Side-chain edits in a nanobody against an ABM domain-containing protein

The target was an ABM domain-containing protein from Alphaproteobacteria.

Target sequence: MICRYAFFVGTVREGMDEAMRDYVMETMLPLWRRFDGAEQVRVLFGVEQDPDGDPIPLVLAISYQDEAAMNKALESPARYEAKELLPGFFERFLDGHLLHYVMEINSFEPDRS

Starting nanobody, numbered sequentially along the chain: DVQLVESGGGLVQAGGSLRLSCAASGFTFSDYYTYWGRQAPGKGREWVSGITSSGEVTAYASSVKGRFTISRDNAKNTLYLQMNNLKPEDTALYYCARAELVGGHQSSYWGQGTQVTVSS

Modelled complex:
């Protein structure tokens, strides 16, 4: 299983934190949930970070069974619709840029010893 | 190359209406997300409204929602902003813009703008 992370790196524009979260949940998330073949969609808002780190107010994490499923999802209509909203998102909410990472998922239950 | 030319600004009394137009040339207008922004004297630029290339998804700043309507005509390469119930705080230079991400970074093209002045 793999996850494609989209890291929204930058500073949220003054006074826009609540409006950004609302827009993400009300407008962007419905499109992300329609990506073909997605196993799980997680929207992560930043709550705390190291003071010297780059600010990351938002991370989108979409998991897939494998790379073939991910590549099929990236060609779906909903993905292109969601991609179209990105320039407006940065113009309105975020002085920053977008980075993607594809990572292998290995999940385990915590020990109870 | 890429050109965006705004028109339709002017002086209007509070409560009045204006319709802004933005003529696009030098690129395939129907492929791009576009938006209206504004800049009041002594303030930074403010995003006002955006619309997807198909026109199916629109969004508005909370300050203009319910009063302004964005639309586009892809056959005429034109973006529109219908502004109703105008208020003095809507006074600004209004510009249209084309935006895209290039390598994860925003790249925007915008016009020179059209002045809207709302008197009380």
């Amino acid at each position: 299983m793999i996850c494609r992370y989209a890291f929204f790196v930058g500073t949220v524009r003054e006074g826009m934190d609540e409006a950004m979260r609302d827009y993400v949940m009300e407008t962007m998330l419905p499109l992300w949930r329609r990506f073909d073949g997605a196993e799980q969609v997680r929207v992560l808002f930043g709550v705390e970070q190291d003071p010297d780190g780059d600010p990351i107010p938002l991370v989108l994490a979409i998991s897939y069974q494998d790379e073939a499923a991910m590549n099929k999802a990236l060609e779906s209509p909903a993905r292109y619709e969601a991609k179209e909203l990105l320039p407006g998102f940065f113009e309105r909410f975020l002085d920053g840029h977008l980075l993607h990472y594809v990572m292998e998922i290995n999940s385990f239950e915590p020990d109870r010893s | 190359d890429v050109q965006l030319v705004e028109s339709g600004g002017g002086l209007v009394q509070a409560g009045g209406s204006l319709r802004l137009s933005c003529a696009a040339s030098g690129f395939t207008f129907s492929d791009y997300y576009t938006y209206w922004g504004r800049q009041a004297p002594g303030k930074g630029r403010e995003w006002v409204s955006g619309i997807t290339s198909s026109g199916e998804v629109t969004a508005y700043a909370s300050s203009v929602k319910g009063r302004f309507t964005i639309s586009r005509d892809n056959a005429k390469n034109t973006l529109y902003l219908q502004m109703n119930n105008l208020k003095p705080e809507d006074t600004a230079l209004y510009y249209c813009a084309r935006a895209e991400l290039v390598g994860g970074h925003q790249s925007s093209y915008w016009g020179q703008g059209t002045q809207v002045t709302v008197s009380s």

Every structure here was predicted, and each binding outcome was computed from the modelled interface rather than measured.

The first variant carried Q106L in the nanobody's CDR3. Q106 lay against target F90 and E91 and made hydrogen bonds to E91, including one to its backbone. Predicted affinity was higher, and this variant became the parent for subsequent edits. Leucine gave up the hydrogen bonds but kept both neighbours and added target P87, suggesting that nonpolar coverage was worth more here than polar bonding.

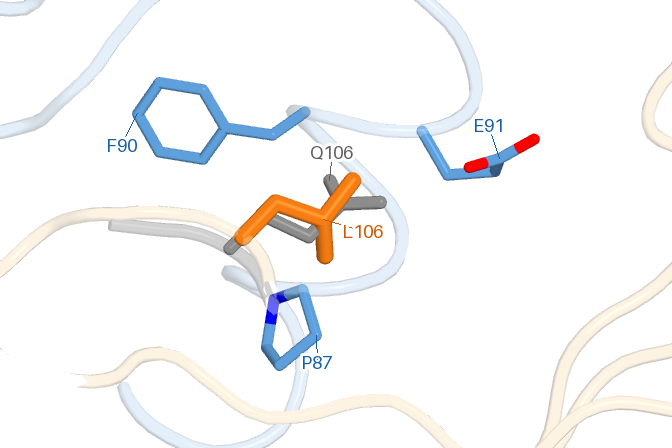
Q106L beside target P87, F90 and E91, with the old side chain in gray, the new one in orange and target residues in blue. The close-ups each come from a single predicted structure, whose polar contacts are dashed; the text follows the consensus of the predictions, so the two can differ.

In CDR1, Y33F removed the hydroxyl from a tyrosine that rested on target E84 and G88. The edit was predicted to be tolerated, without a gain, and the parent stayed. Phenylalanine kept both contacts and reached target L85, while nanobody V57 met target E81. The ring alone seemed sufficient in this background.

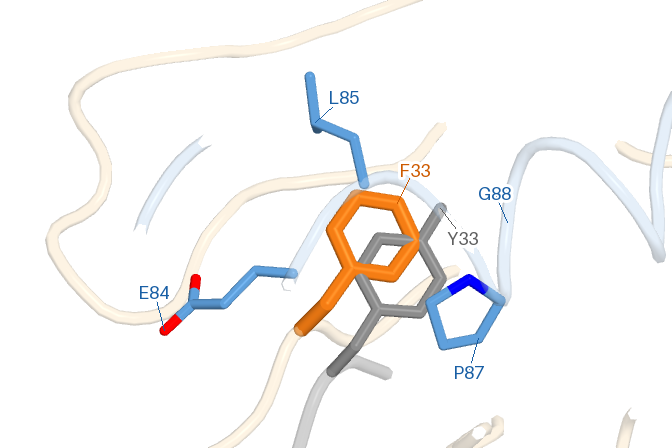
Y33F with target E84, L85, P87 and G88.

G104R put a long, charged side chain on a CDR3 glycine whose backbone was hydrogen-bonded to that of target L98. This variant was a poorer predicted binder. The bond survived and arginine lay against target L98 and L99, but nanobody S53 lost its backbone hydrogen bond to target E84, and nanobody L101 lost contact with target P87. Accommodating arginine may have shifted the rest of the interface.

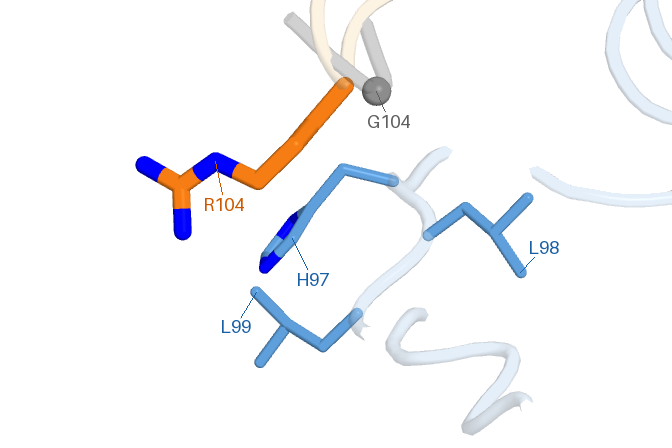
G104R alongside target H97, L98 and L99.

L106M exchanged the leucine covering target P87, F90 and E91 for a more flexible nonpolar residue. Predicted affinity was about the same, so leucine stayed. Methionine touched only P87 and F90, while framework W47 picked up target E91. Nanobody S53 lost its backbone bond to target E84, and nanobody E56 no longer sat near the like-charged target E81. These changes may have offset one another.

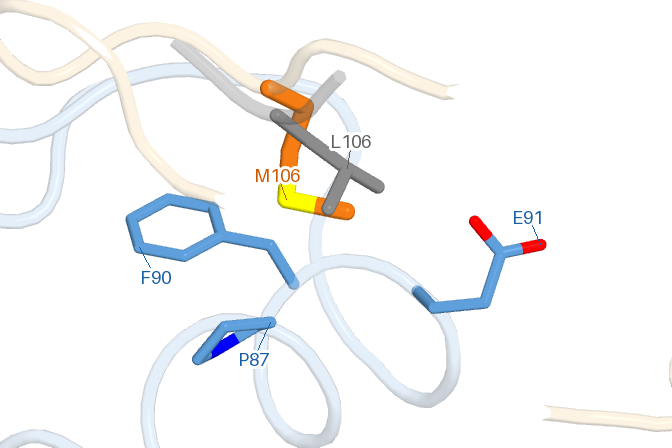
L106M next to target P87, F90 and E91.

In CDR2, T52I replaced a threonine that sat against target E84 and L85. The variant was predicted to bind about as well as the parent and was not kept. Isoleucine, which also branches close to the backbone, made the same contacts, so the threonine hydroxyl probably contributed little.

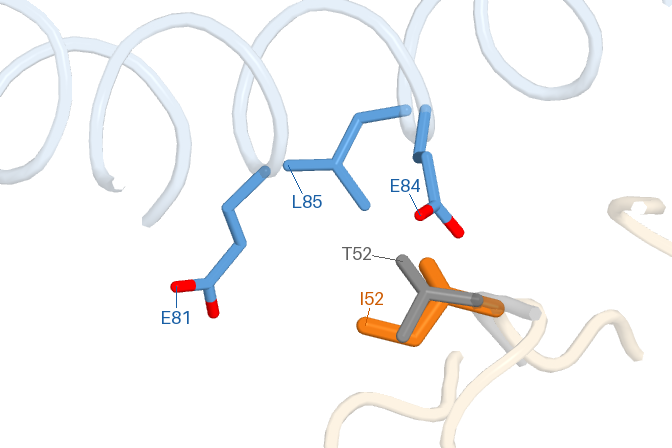
T52I with target E81, E84 and L85.

L106N placed a short amide where leucine met target P87, F90 and E91. The edit was expected to reduce affinity. Asparagine touched all three and formed hydrogen bonds to E91 and the P87 backbone, although nanobody L101 lost its P87 contact. As with the original glutamine, the bonds may not have repaid the cost of taking a polar group out of water.

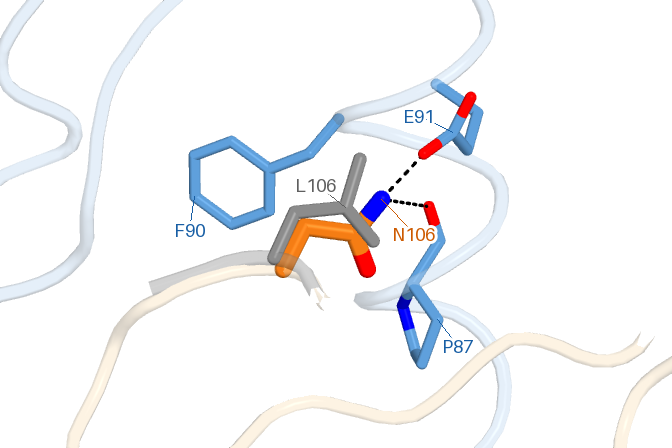
L106N among target P87, F90 and E91.

Y33W/S53E changed two loops at once. Y33 touched target E84 and G88, and S53 hydrogen-bonded to E84 through both backbone and side chain. The pair was predicted to bind far worse. Tryptophan lay on target P87 and G88, while the new glutamate sat against E84 without either of serine's bonds. Repulsion between the acids was a plausible cause, but the larger ring could also have contributed.

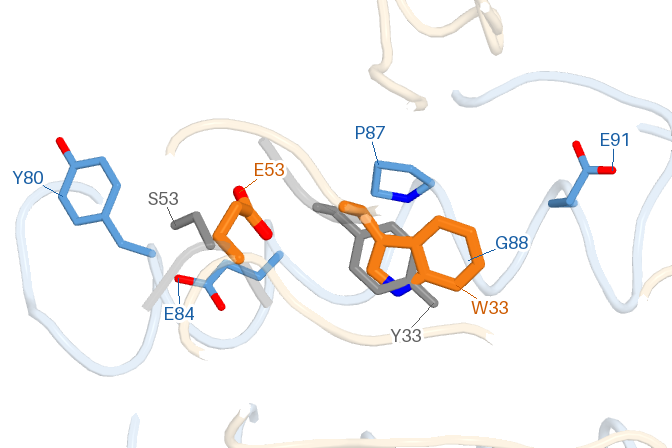
Y33W/S53E with target Y80, E84, P87, G88 and E91.

L101D introduced an acid in place of the CDR3 leucine that nestled against target L86, P87 and F90. Predicted affinity was far lower. The complex could not be modelled with confidence, leaving no new contacts to interpret. All three of leucine's partners were nonpolar, however, and would probably have made a poor setting for a charge.

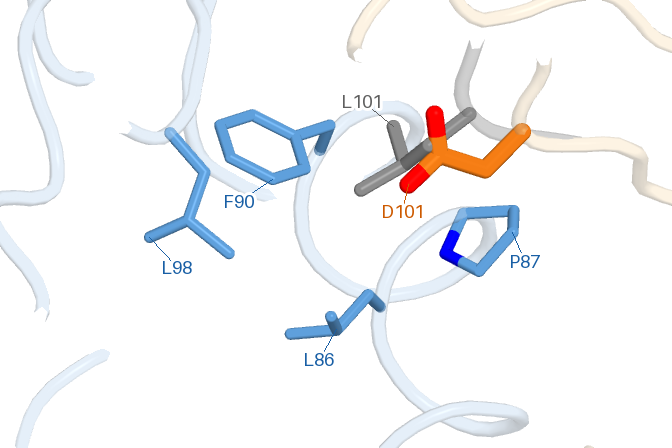
L101D with target L86, P87, F90 and L98.

S53P put proline in place of the serine that hydrogen-bonded to target E84. This edit was expected to enhance affinity, and it joined Q106L in the parent. Proline rested against E84 without those bonds, and the adjacent nanobody S54 now supplied one instead. Because proline restricts the backbone, it may have held CDR2 in a shape that presented S54 to the target.

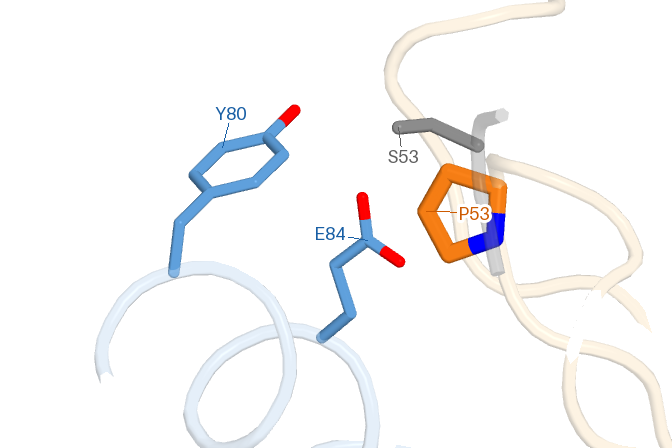
S53P beside target Y80 and E84.

H105Y/S108F altered two CDR3 residues. In the parent, H105 leaned on target H97 and S108 hydrogen-bonded to target E91. The combination was predicted to be very damaging. Tyrosine still met H97, but phenylalanine found no consistent partner, and E91 lost its bonds from both position 108 and nanobody Y35. Disruption around E91 was a possible explanation, although the effects of the two edits could not be separated.

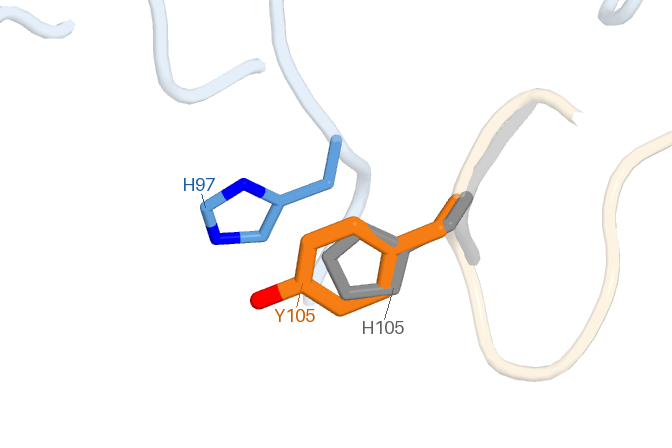
H105Y next to target H97.

E56I removed a CDR2 negative charge that lay close to another on target E81. Predicted affinity was essentially unchanged, and the parent was retained. Isoleucine made no lasting contact with the target. The apparent repulsion may have been weak, perhaps because water screened the charges.

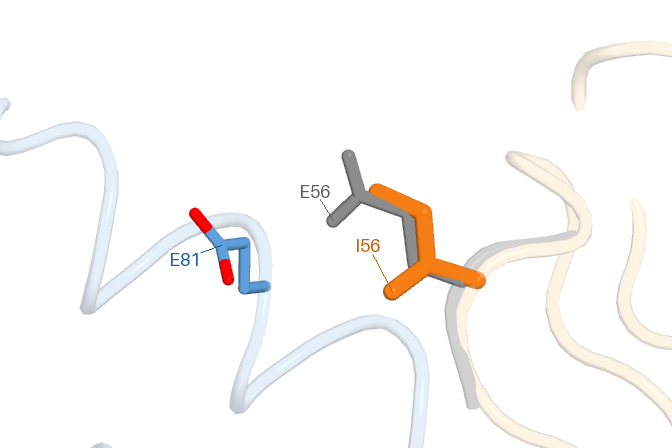
E56I with target E81.

Y33F was then made in the parent containing P53, where the tyrosine lay over target P87 and G88. This time the variant was predicted to bind worse. Phenylalanine kept both contacts, so they did not explain the decline. An edit tolerated in one parent had carried a cost in another that differed by a single residue.

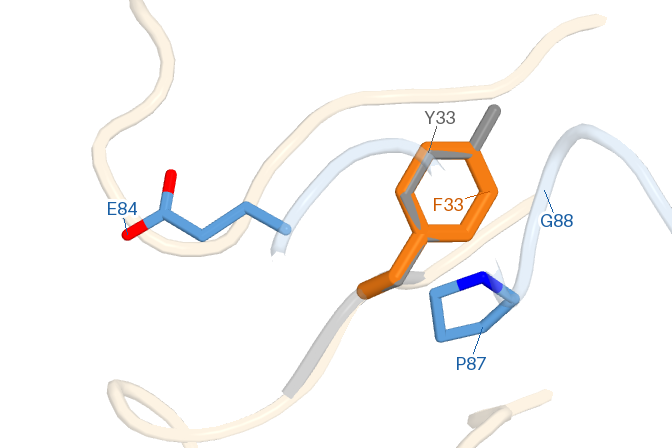
Y33F near target E84, P87 and G88.

P53I swapped the proline resting on target E84 for a branched nonpolar residue. The result was a much poorer predicted binder. Isoleucine touched E84 and restored a backbone hydrogen bond to it, but the bond from nanobody S54 disappeared. This fitted the idea that proline helped through loop shape and the placement of S54, more than through nonpolar contact.

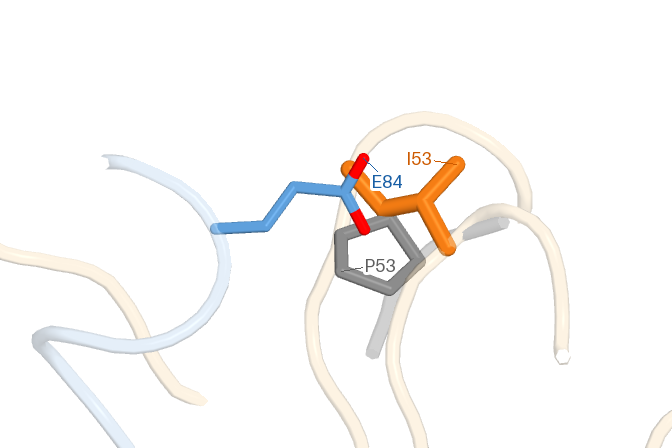
P53I beside target E84.

V57H/L106V combined an edit in CDR2, where V57 touched target L85, with one in CDR3, where L106 covered target P87, F90 and E91. Together they were predicted to be advantageous, and both entered the parent. Histidine kept L85 and added packing and a hydrogen bond with target E81, while the smaller valine retained all of leucine's partners. The link to E81 offered a likely reason, but neither edit was tested alone.

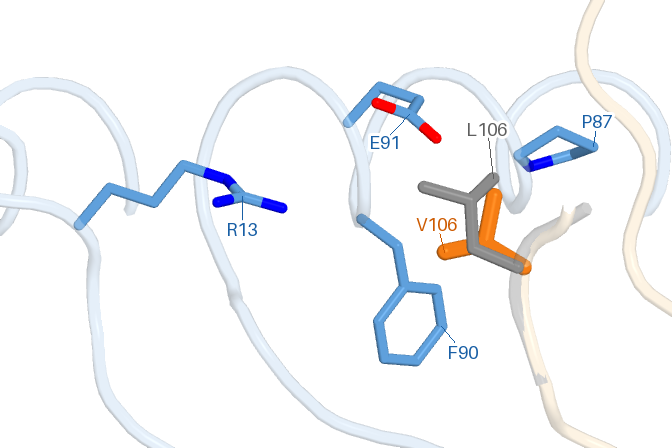
L106V with target R13, P87, F90 and E91.

S108G removed the serine side chain that hydrogen-bonded to target E91. The edit was predicted to be neutral and was not carried forward. Glycine only grazed E91, while nanobody A99 gained contact with it. Either the serine's bond was worth little or the new packing made up for it.

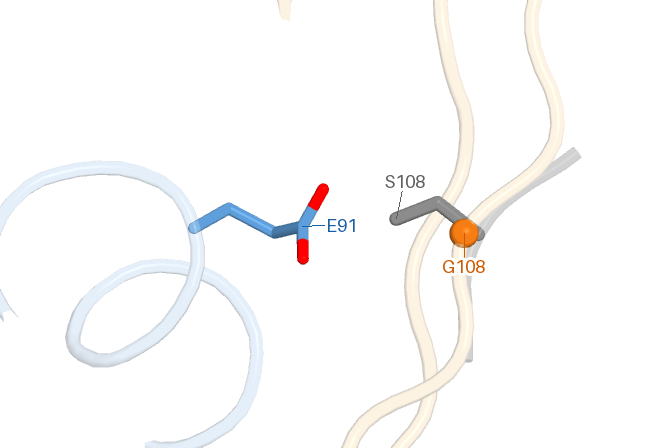
S108G near target E91.

E100L replaced a CDR3 glutamate that made only glancing contact with target P87. The variant was predicted to bind much worse. Leucine was just as marginal at P87, but over in CDR2, T52 lost target L85, and H57 lost both its packing and its hydrogen bond with target E81. E100 may have supported the arrangement of the loops despite its small direct role.

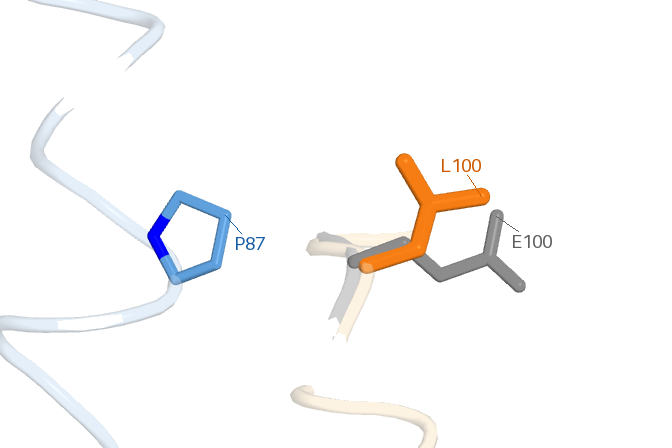
E100L with target P87.

Y33L put an aliphatic side chain in place of the ring lying across target P87 and G88. This was expected to reduce affinity sharply. Leucine kept only G88, and nanobody S54 lost its hydrogen bond to target E84. A flat ring probably covered this surface better and may also have helped to position CDR2.

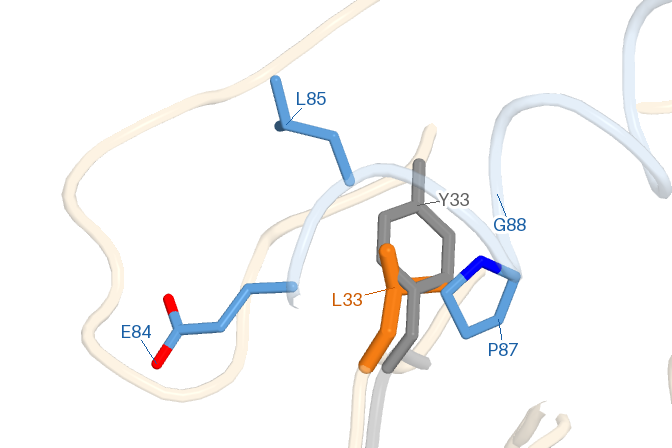
Y33L alongside target E84, L85, P87 and G88.

A59S added a hydroxyl to a CDR2 alanine that just brushed target Y23 and R92. Predicted affinity stayed level, and alanine was kept. Serine was equally peripheral to both residues, apparently finding no useful partner for its hydroxyl.

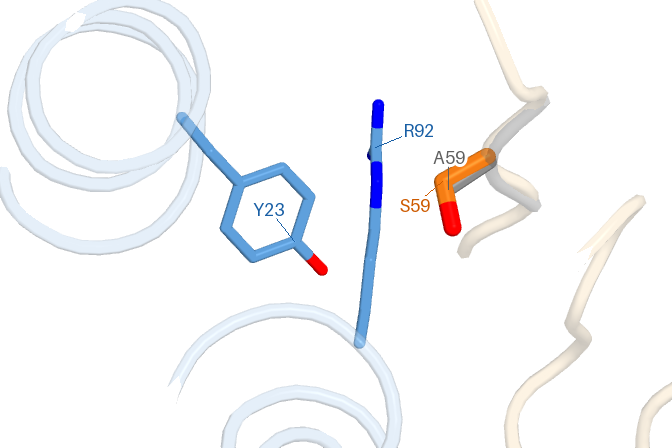
A59S near target Y23 and R92.

E56H substituted histidine for the glutamate near the like-charged target E81. The variant was neither a better nor a poorer predicted binder, so the parent stood. Histidine scarcely reached E81. As with isoleucine, removing the charge without building a firm contact seemed to offer little.

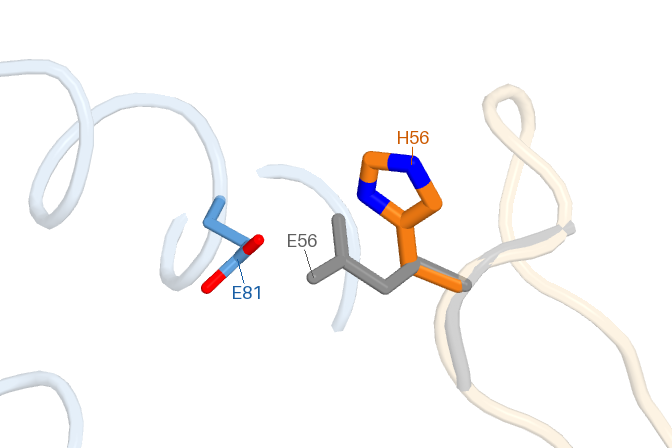
E56H with target E81.

The best design overall was the parent established by V57H/L106V. It differed from the start by S53P/V57H/Q106V, had a confidently modelled interface and was predicted to bind far better than the starting nanobody.

Final sequence: DVQLVESGGGLVQAGGSLRLSCAASGFTFSDYYTYWGRQAPGKGREWVSGITPSGEHTAYASSVKGRFTISRDNAKNTLYLQMNNLKPEDTALYYCARAELVGGHVSSYWGQGTQVTVSS

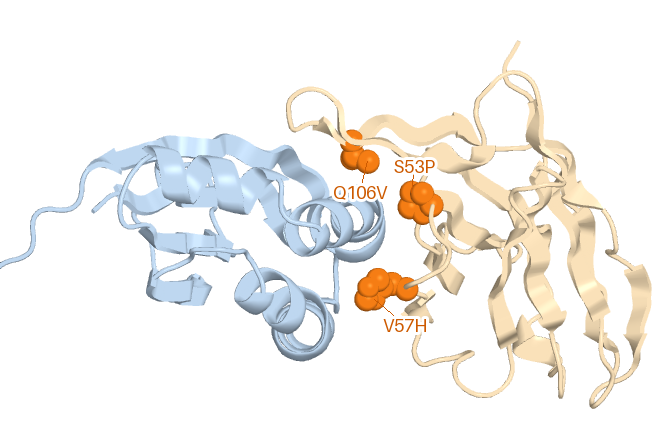
The whole final complex, with the target in pale blue, the nanobody in pale orange and the side chains of S53P/V57H/Q106V as orange spheres.

Taken together, the predictions favored nonpolar CDR3 side chains against the target's helical patch of L86, P87 and F90. That meant leucine at nanobody position 101, and leucine or methionine over an amide at 106, where valine also served when paired with H57. Further along the target, nanobody G104 made a backbone bond to strand residue L98, and H105 met target H97. In CDR1, tyrosine was the most dependable choice at position 33, over target P87 and G88. Nanobody Y35 bonded to target E91, while framework W47 and Y60 engaged target R92.

Facing the target's acidic E81 and E84, the predictions favored a CDR2 with proline at 53 and hydrogen-bonding side chains at 54 and 57, though the evidence for H57 came from a double edit. Nanobody positions 52, 56 and 59 accepted the substitutions tried without benefit, and 108 accepted glycine.

The nanobody edits to avoid, by these predictions, were an acid at 101, an amide at 106, arginine at 104, leucine at 33 and isoleucine at 53, along with the pairs Y33W/S53E and H105Y/S108F. The predictions also favored keeping the Y33 hydroxyl once P53 was present, and keeping glutamate over leucine at 100, even though it hardly reached the target.